Client: My target is a HEAT repeat domain-containing protein from Nostocales, possibly just one domain of it. My binder is a nanobody, numbered sequentially along its chain.

Target: MLSRTIEKYLKLFKYSPNYRETDRIADEMKQEFKASPPSVSEVIQELEKYASNPDYPGAYFIMMAAWSNLSKDYTPILCQILNDESHNGLHESVIELLDVLRDERAIPALSKALTYRWSYDEWFNVPRKSLLALAEIGTPEAKMVIESAAQSPEELISEDANLILDNW

Starting nanobody: QVQLQESGGGLVQAGGSLRLSCAASGYTDNIYLMGWYRQAPGKEREFVAAIVKEYPRNYADSVKGRFTISRDNAKNTVYLQMNSLKPEDTAVYYCAARDRGDPFTLYWGQGTQVTVSS

This is the structural model for those sequences.
Amino acid sequence: MLSRTIEKYLKLFKYSPNYRETDRIADEMKQEFKASPPSVSEVIQELEKYASNPDYPGAYFIMMAAWSNLSKDYTPILCQILNDESHNGLHESVIELLDVLRDERAIPALSKALTYRWSYDEWFNVPRKSLLALAEIGTPEAKMVIESAAQSPEELISEDANLILDNW
Amino acid sequence: QVQLQESGGGLVQAGGSLRLSCAASGYTDNIYLMGWYRQAPGKEREFVAAIVKEYPRNYADSVKGRFTISRDNAKNTVYLQMNSLKPEDTAVYYCAARDRGDPFTLYWGQGTQVTVSS
């Protein structure tokens, strides 16, 4: 059961004495998810817990579980998390998953994410990864959003948008 | 699981150029970000450049305008074109990659020596 697995690994990470042990624990978790992938419904249920409580410490573990069993059924809850600025610590990870899901339902949330300027995000990875996810979706609607980003006063964002459009 | 192999290092005079390559092999389907780091003698490893897919992300201030990162996704190979080299660029250059599904771990190559003589 995914919730019990998350609790197990939260304890192991919390009491880990060094980075070598942390790396070993992360690899162990990846092998456990590979051997027994959580169901789509279990992943959605855990994402809903995180969406209700941004201080939930297992958020990245839920994302690792989602990667072990990809589904477009995650798109609605992922967009809810991406739209909620209180969950900004998971936004990059959410966008990376939306990039691979290529679900056009994510276009509004990805468009909103282009405006995010989180203080920890000095390289603008949140908006710039959103541009890449929009490019993977590849619809005319996604292109219009990227064209608007090409006018951004933030050079890293506008340069990325123009490179994407040059290769459309 | 993923192996990274650097090549292209060597000795060059100041003002010269080198092109580093890093080939990724093994299970490469989930590699999202690749980059270059360097470590000069007696110093900590420092960031140089990163690329996501074919799109450069960022450069360290010390290399902007002189170094260009690029990627050939068909070959799973990332390149670092280094122009206008300076003695302070002398370091071991490491290729790095990050798996989308693992926010905790970078994969590292073994490194390639770049030496810039004045």

Where does it sit?

Consultant: On a mostly helical surface, with CDR3 near the target's M64 and W67, CDR1 near its E96, and CDR2 near its R128 and L132. All structures and outcomes here are computed predictions, not measurements. Each mutant is built on and compared with the reference, the best design so far.

Client: The binder's P103, in CDR3, rests against target Y60 and M64. Would swapping the reference for P103L improve predicted binding?

Consultant: No, it is a large setback, and the mutant has no reliable pose. Proline may hold the loop in a shape that leucine cannot maintain.

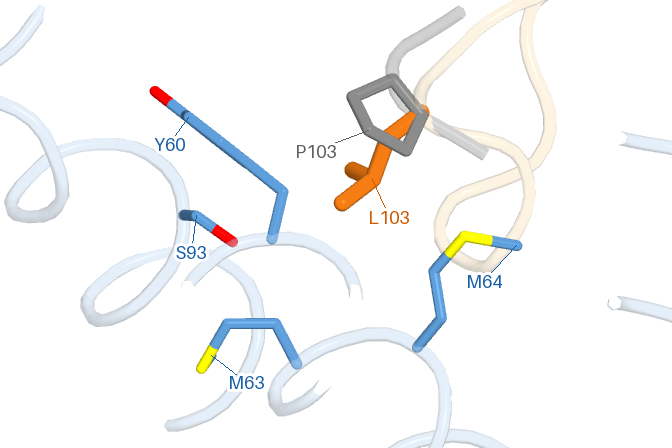
P103L near target Y60, M63, M64 and S93, with the old side chain gray, the new one orange and target residues blue. The close-ups each come from a single predicted structure, whose polar contacts are dashed; the discussion ignores those that don't recur across predictions.

Client: Its neighbor F104 nestles among target F13, A26, F61 and M64. What would you expect F104Q to do to binding strength?

Consultant: Probably weaken it greatly. No convincing complex emerges, plausibly because a polar amide is a poor substitute for a ring in such greasy surroundings.

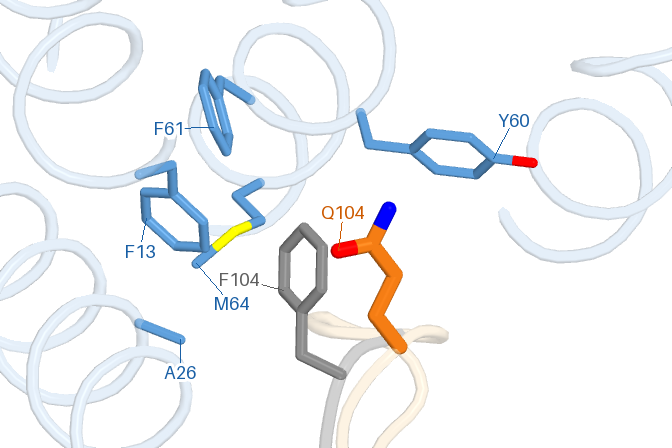
F104Q with target F13, A26, Y60, F61 and M64.

Client: D102, also in CDR3, forms a salt bridge with target K30. Were the binder to carry D102Y, how would it fare?

Consultant: Likely better, so this mutant becomes the reference. Tyrosine lies against target A26, D27, K30 and M64 and hydrogen bonds to the backbone of D23 and D27. Binder N30 also reaches target W67, and binder R100 engages target E96. The broader contact seems to outweigh the lost charge pair.

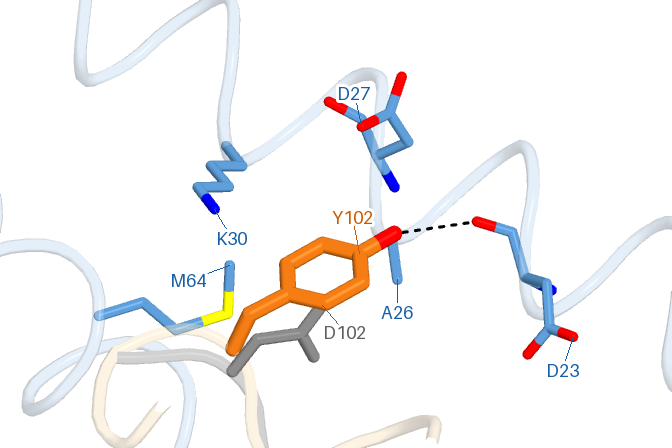
D102Y with target D23, A26, D27, K30 and M64.

Client: Binder N30, in CDR1, now touches target W67, and binder P103 touches target M64. Does N30S+P103F retain less predicted affinity?

Consultant: Yes, much less. Serine only grazes target K30, phenylalanine lies on target Y60 and S93 instead of M64, and binder R100 stops packing against E96. A second poor replacement for P103 casts suspicion there, but the two mutations cannot be separated.

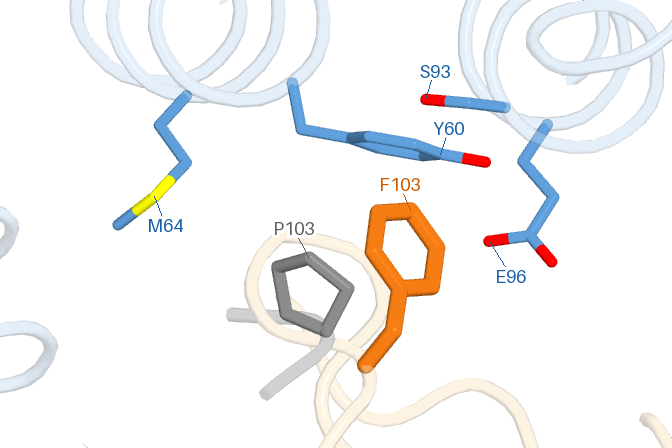
P103F with target Y60, M64, S93 and E96.

Client: The binder's R57, in CDR2, pairs with target D160 and makes a backbone hydrogen bond to target R128, whose like charge is close by. Is R57D likely to hurt the interaction?

Consultant: Yes, it likely hurts badly, leaving no dependable pose. Aspartate might seem to suit R128, but it would replace attraction to D160 with repulsion.

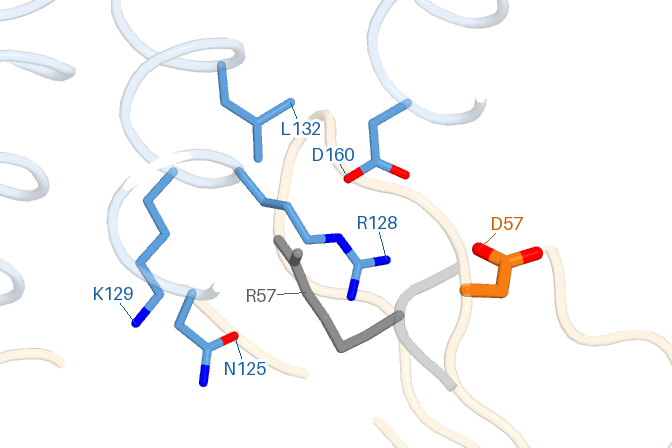
R57D, laid onto the earlier design's pose, with target N125, R128, K129, L132 and D160.

Client: In CDR1, Y32 leans on target E96 and K129, while Y107 in CDR3 just brushes target K30. Is Y32N+Y107P a poorer binder?

Consultant: Yes, far poorer by prediction, with no settled placement. Proline could distort the base of CDR3, though this pair cannot show which mutation is responsible.

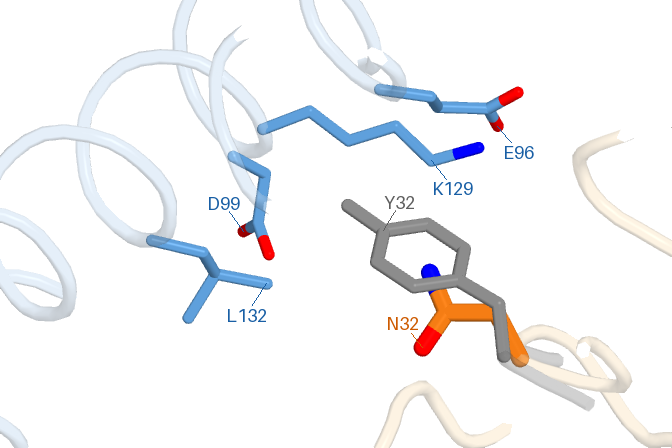
Y32N with target E96, D99, K129 and L132.

Client: Binder Y102 covers target A26, D27, K30 and M64 and bonds to the nearby backbone. Would switching to Y102K improve things?

Consultant: No, a large setback is predicted, and the pose becomes uncertain. Lysine presumably gives up the ring's packing while bringing a positive charge close to target K30.

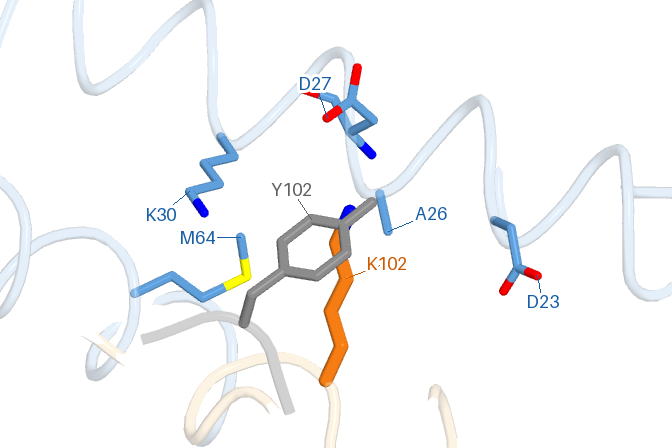
Y102K, laid onto the earlier design's pose, with target D23, A26, D27, K30 and M64.

Client: Back at binder Y32, which touches target E96 and K129, what do you expect Y32E to do to binding?

Consultant: Probably nothing, so the reference stays. Glutamate sits near the like charge of E96, and binder R100 loses its bond to that residue's backbone, while framework F47 gains contact with target W123. The ring appears dispensable, which points toward Y107P in the earlier pair without proving it.

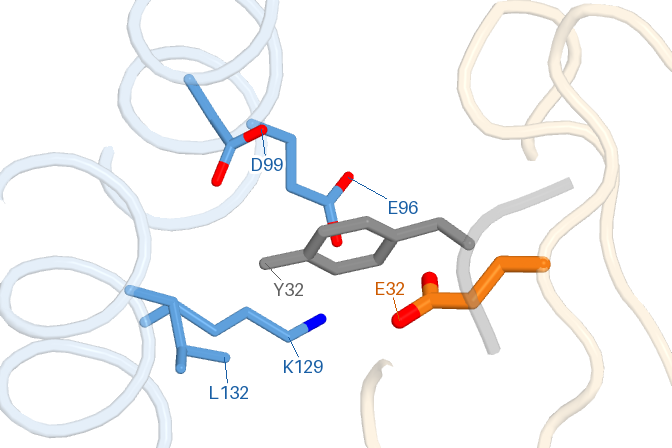
Y32E with target E96, D99, K129 and L132.

Client: In CDR3, R100 packs against target W67 and E96, bonds to the E96 backbone and forms a salt bridge with target D99. How would the binder fare with R100K?

Consultant: Likely much worse, with no trustworthy pose. Charge alone is evidently not enough. In this arrangement, lysine may be unable to reproduce the several contacts of arginine's flat, branched tip.

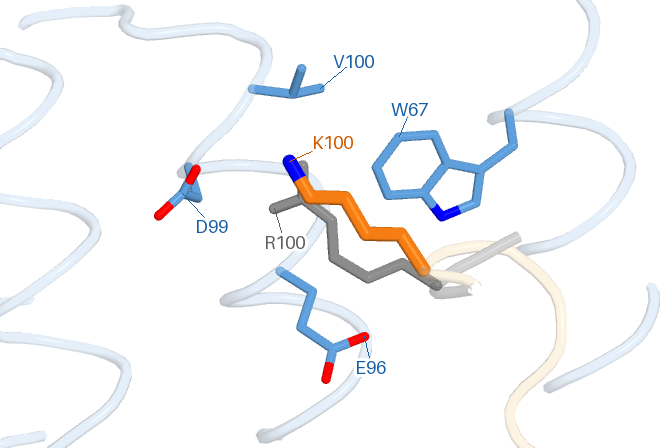
R100K with target W67, E96, D99 and V100.

Client: Y55, in CDR2, lies on target L132, L163 and I164. Does Y55W retain less affinity in the predictions?

Consultant: Yes, far less, and it finds no clear placement. The patch is hydrophobic, but tryptophan's double ring may be too bulky or differently shaped for it.

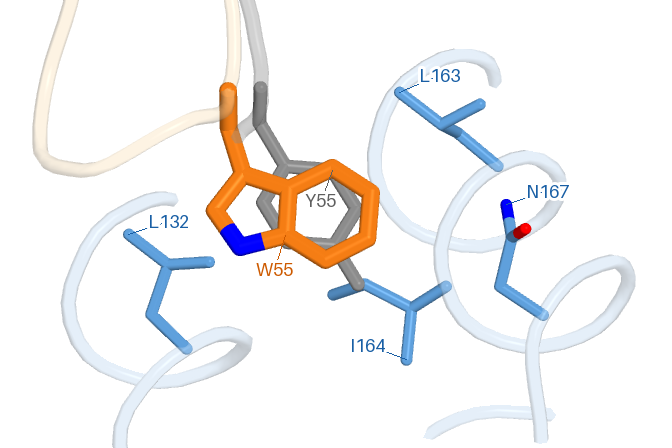
Y55W with target L132, L163, I164 and N167.

Client: Binder R100 engages target W67, E96 and D99, and binder Y102 spans target D23 to K30, plus M64. Is R100K+Y102D likely to hurt?

Consultant: Yes, severely, with no credible complex predicted. That is consistent with its parts: R100K fares badly alone, and Y102D undoes the earlier gain.

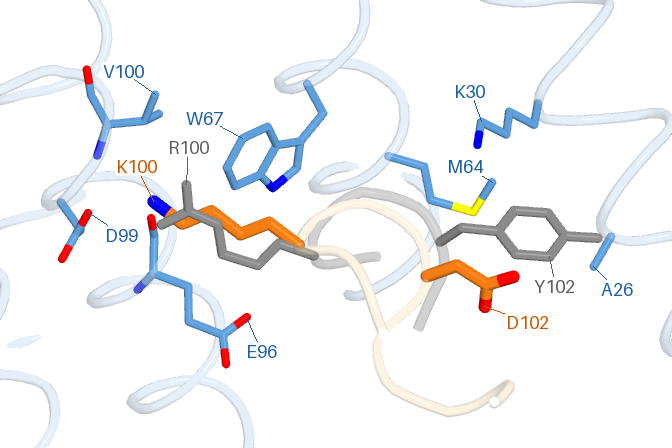
R100K+Y102D, laid onto the earlier design's pose, with target A26, K30, M64, W67, E96, D99 and V100.

Client: Binder N30 contacts target W67, and the binder's own D99, in CDR3, forms a salt bridge with target K30. Is N30D+D99S a poorer binder?

Consultant: Yes, it is expected to be much poorer, and its position is unresolved. Losing the salt bridge could matter, as could putting a charge beside W67, but neither mutation is isolated.

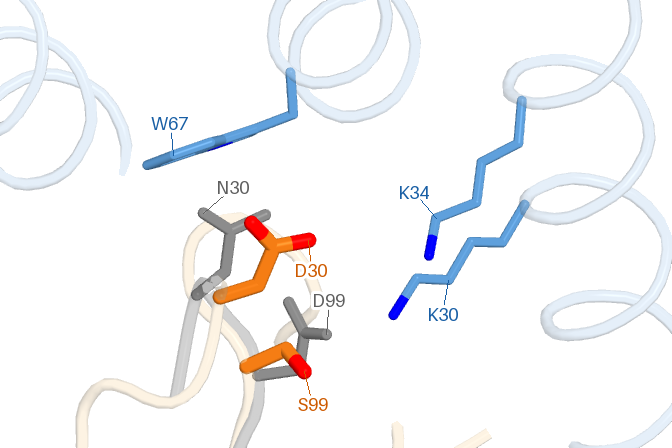
N30D+D99S with target K30, K34 and W67.

Client: P56, in CDR2, makes only glancing contact with target R128. Would replacing the reference with P56M be an improvement?

Consultant: Yes, a large predicted improvement, and it becomes the reference. Methionine packs among target N125, R128, K129 and L132. Binder N58 gains a hydrogen bond to R128, and binder F47 and P103 meet target W123 and Y60, respectively. Binder N30 leaves W67, and the R57 side chain moves off R128. A long, flexible side chain probably fills space that proline leaves empty, against leucine and the nonpolar stems of arginine and lysine.

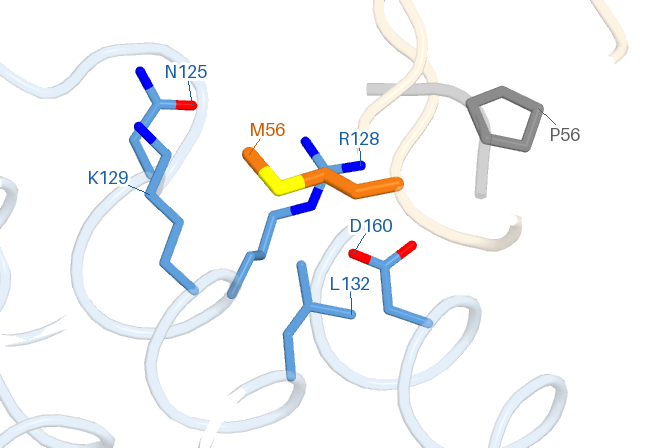
P56M, with the old binder laid onto the new pose, among target N125, R128, K129, L132 and D160.

Client: Binder Y32 still rests on target E96 and K129. What would Y32H do to binding strength?

Consultant: Probably nothing, so it is not kept. Histidine touches and hydrogen bonds to E96 but loses K129. Binder N30, R100 and F104 pick up target W67, E96 and F13, respectively, with no net benefit. Again the position looks tolerant.

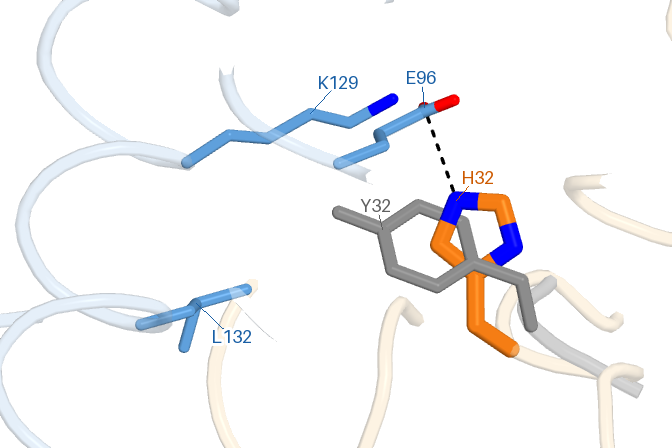
Y32H with target E96, K129 and L132.

Client: In CDR3, R98 forms a salt bridge with target E96 while sitting near the positive target K129. How would R98K fare?

Consultant: Likely on par with the reference, which stays. Lysine makes no lasting target contact, so the lost attraction may be offset by the lost repulsion.

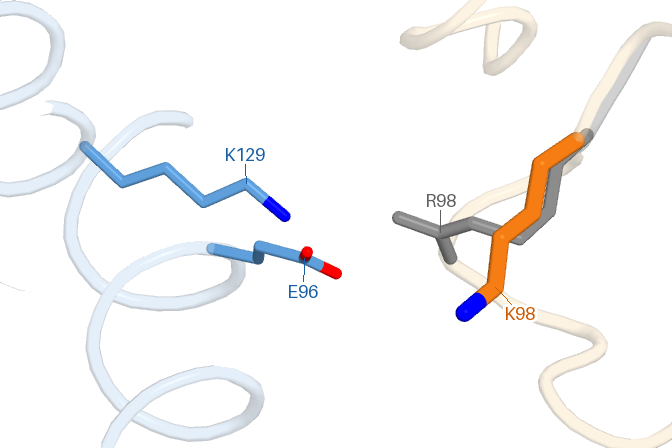
R98K with target E96 and K129.

Client: Binder R100 now lies against target W67 and V100. Binder Y102 covers target A26, D27, K30 and M64 and bonds to the D27 backbone. Does R100P+Y102F retain less affinity?

Consultant: No, it is predicted to hold more, and becomes the reference. Proline makes no steady contact, and phenylalanine keeps K30 and M64. Binder P103 shifts from target Y60 to W67, while binder F104 trades target A26 and F61 for M63 and W67. Proline may stiffen the loop in this new arrangement, though neither mutation can take the credit alone. Arginine has already lost its salt bridge in the P56M mutant, which may explain why it is replaceable here despite R100K.

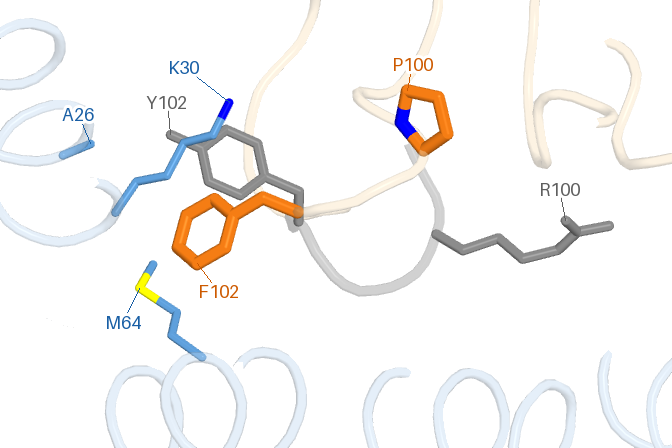
R100P+Y102F, with the old binder laid onto the new pose, near target A26, K30 and M64.

Client: Which design comes out best overall?

Consultant: That one, carrying P56M+R100P+D102F relative to the start. It is predicted to bind far better than the starting nanobody, with a confidently modelled interface.

Final nanobody: QVQLQESGGGLVQAGGSLRLSCAASGYTDNIYLMGWYRQAPGKEREFVAAIVKEYMRNYADSVKGRFTISRDNAKNTVYLQMNSLKPEDTAVYYCAARDPGFPFTLYWGQGTQVTVSS

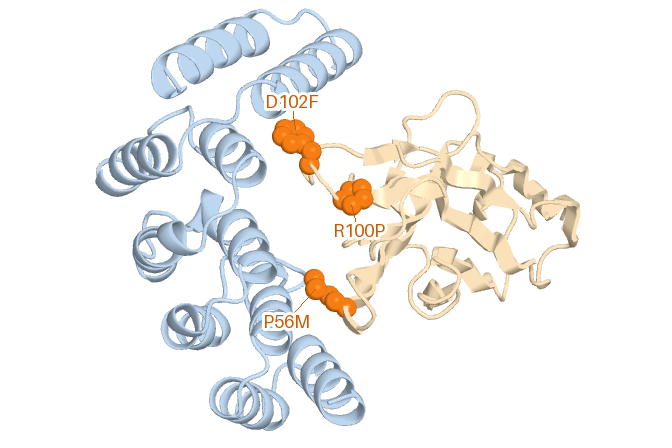
The whole final complex, with the target pale blue, the binder pale orange and side chains that differ from the start as orange spheres.

Client: So what does this target want from a binder?

Consultant: The predictions favor nonpolar packing in two areas. In CDR3, they favor an aromatic ring at 102 against target K30 and M64, proline at 103, and phenylalanine at 104 among target Y60, M63, M64 and W67. In CDR2, they favor methionine at 56 between target N125, R128, K129 and L132, and tyrosine at 55 on target L132, L163 and I164.

Around these, the modelled interface pairs binder K53 with target D99 and E136, and binder D99 with target K30, though neither is mutated alone. Binder R57 is worth keeping, position 32 accepts glutamate or histidine, and 98 accepts lysine. Proline at 100 is supported only alongside F102 and M56.

The predictions disfavor tryptophan at 55, aspartate at 57, lysine at 100 or 102, bulky hydrophobic replacements for P103, and a polar side chain such as glutamine at 104.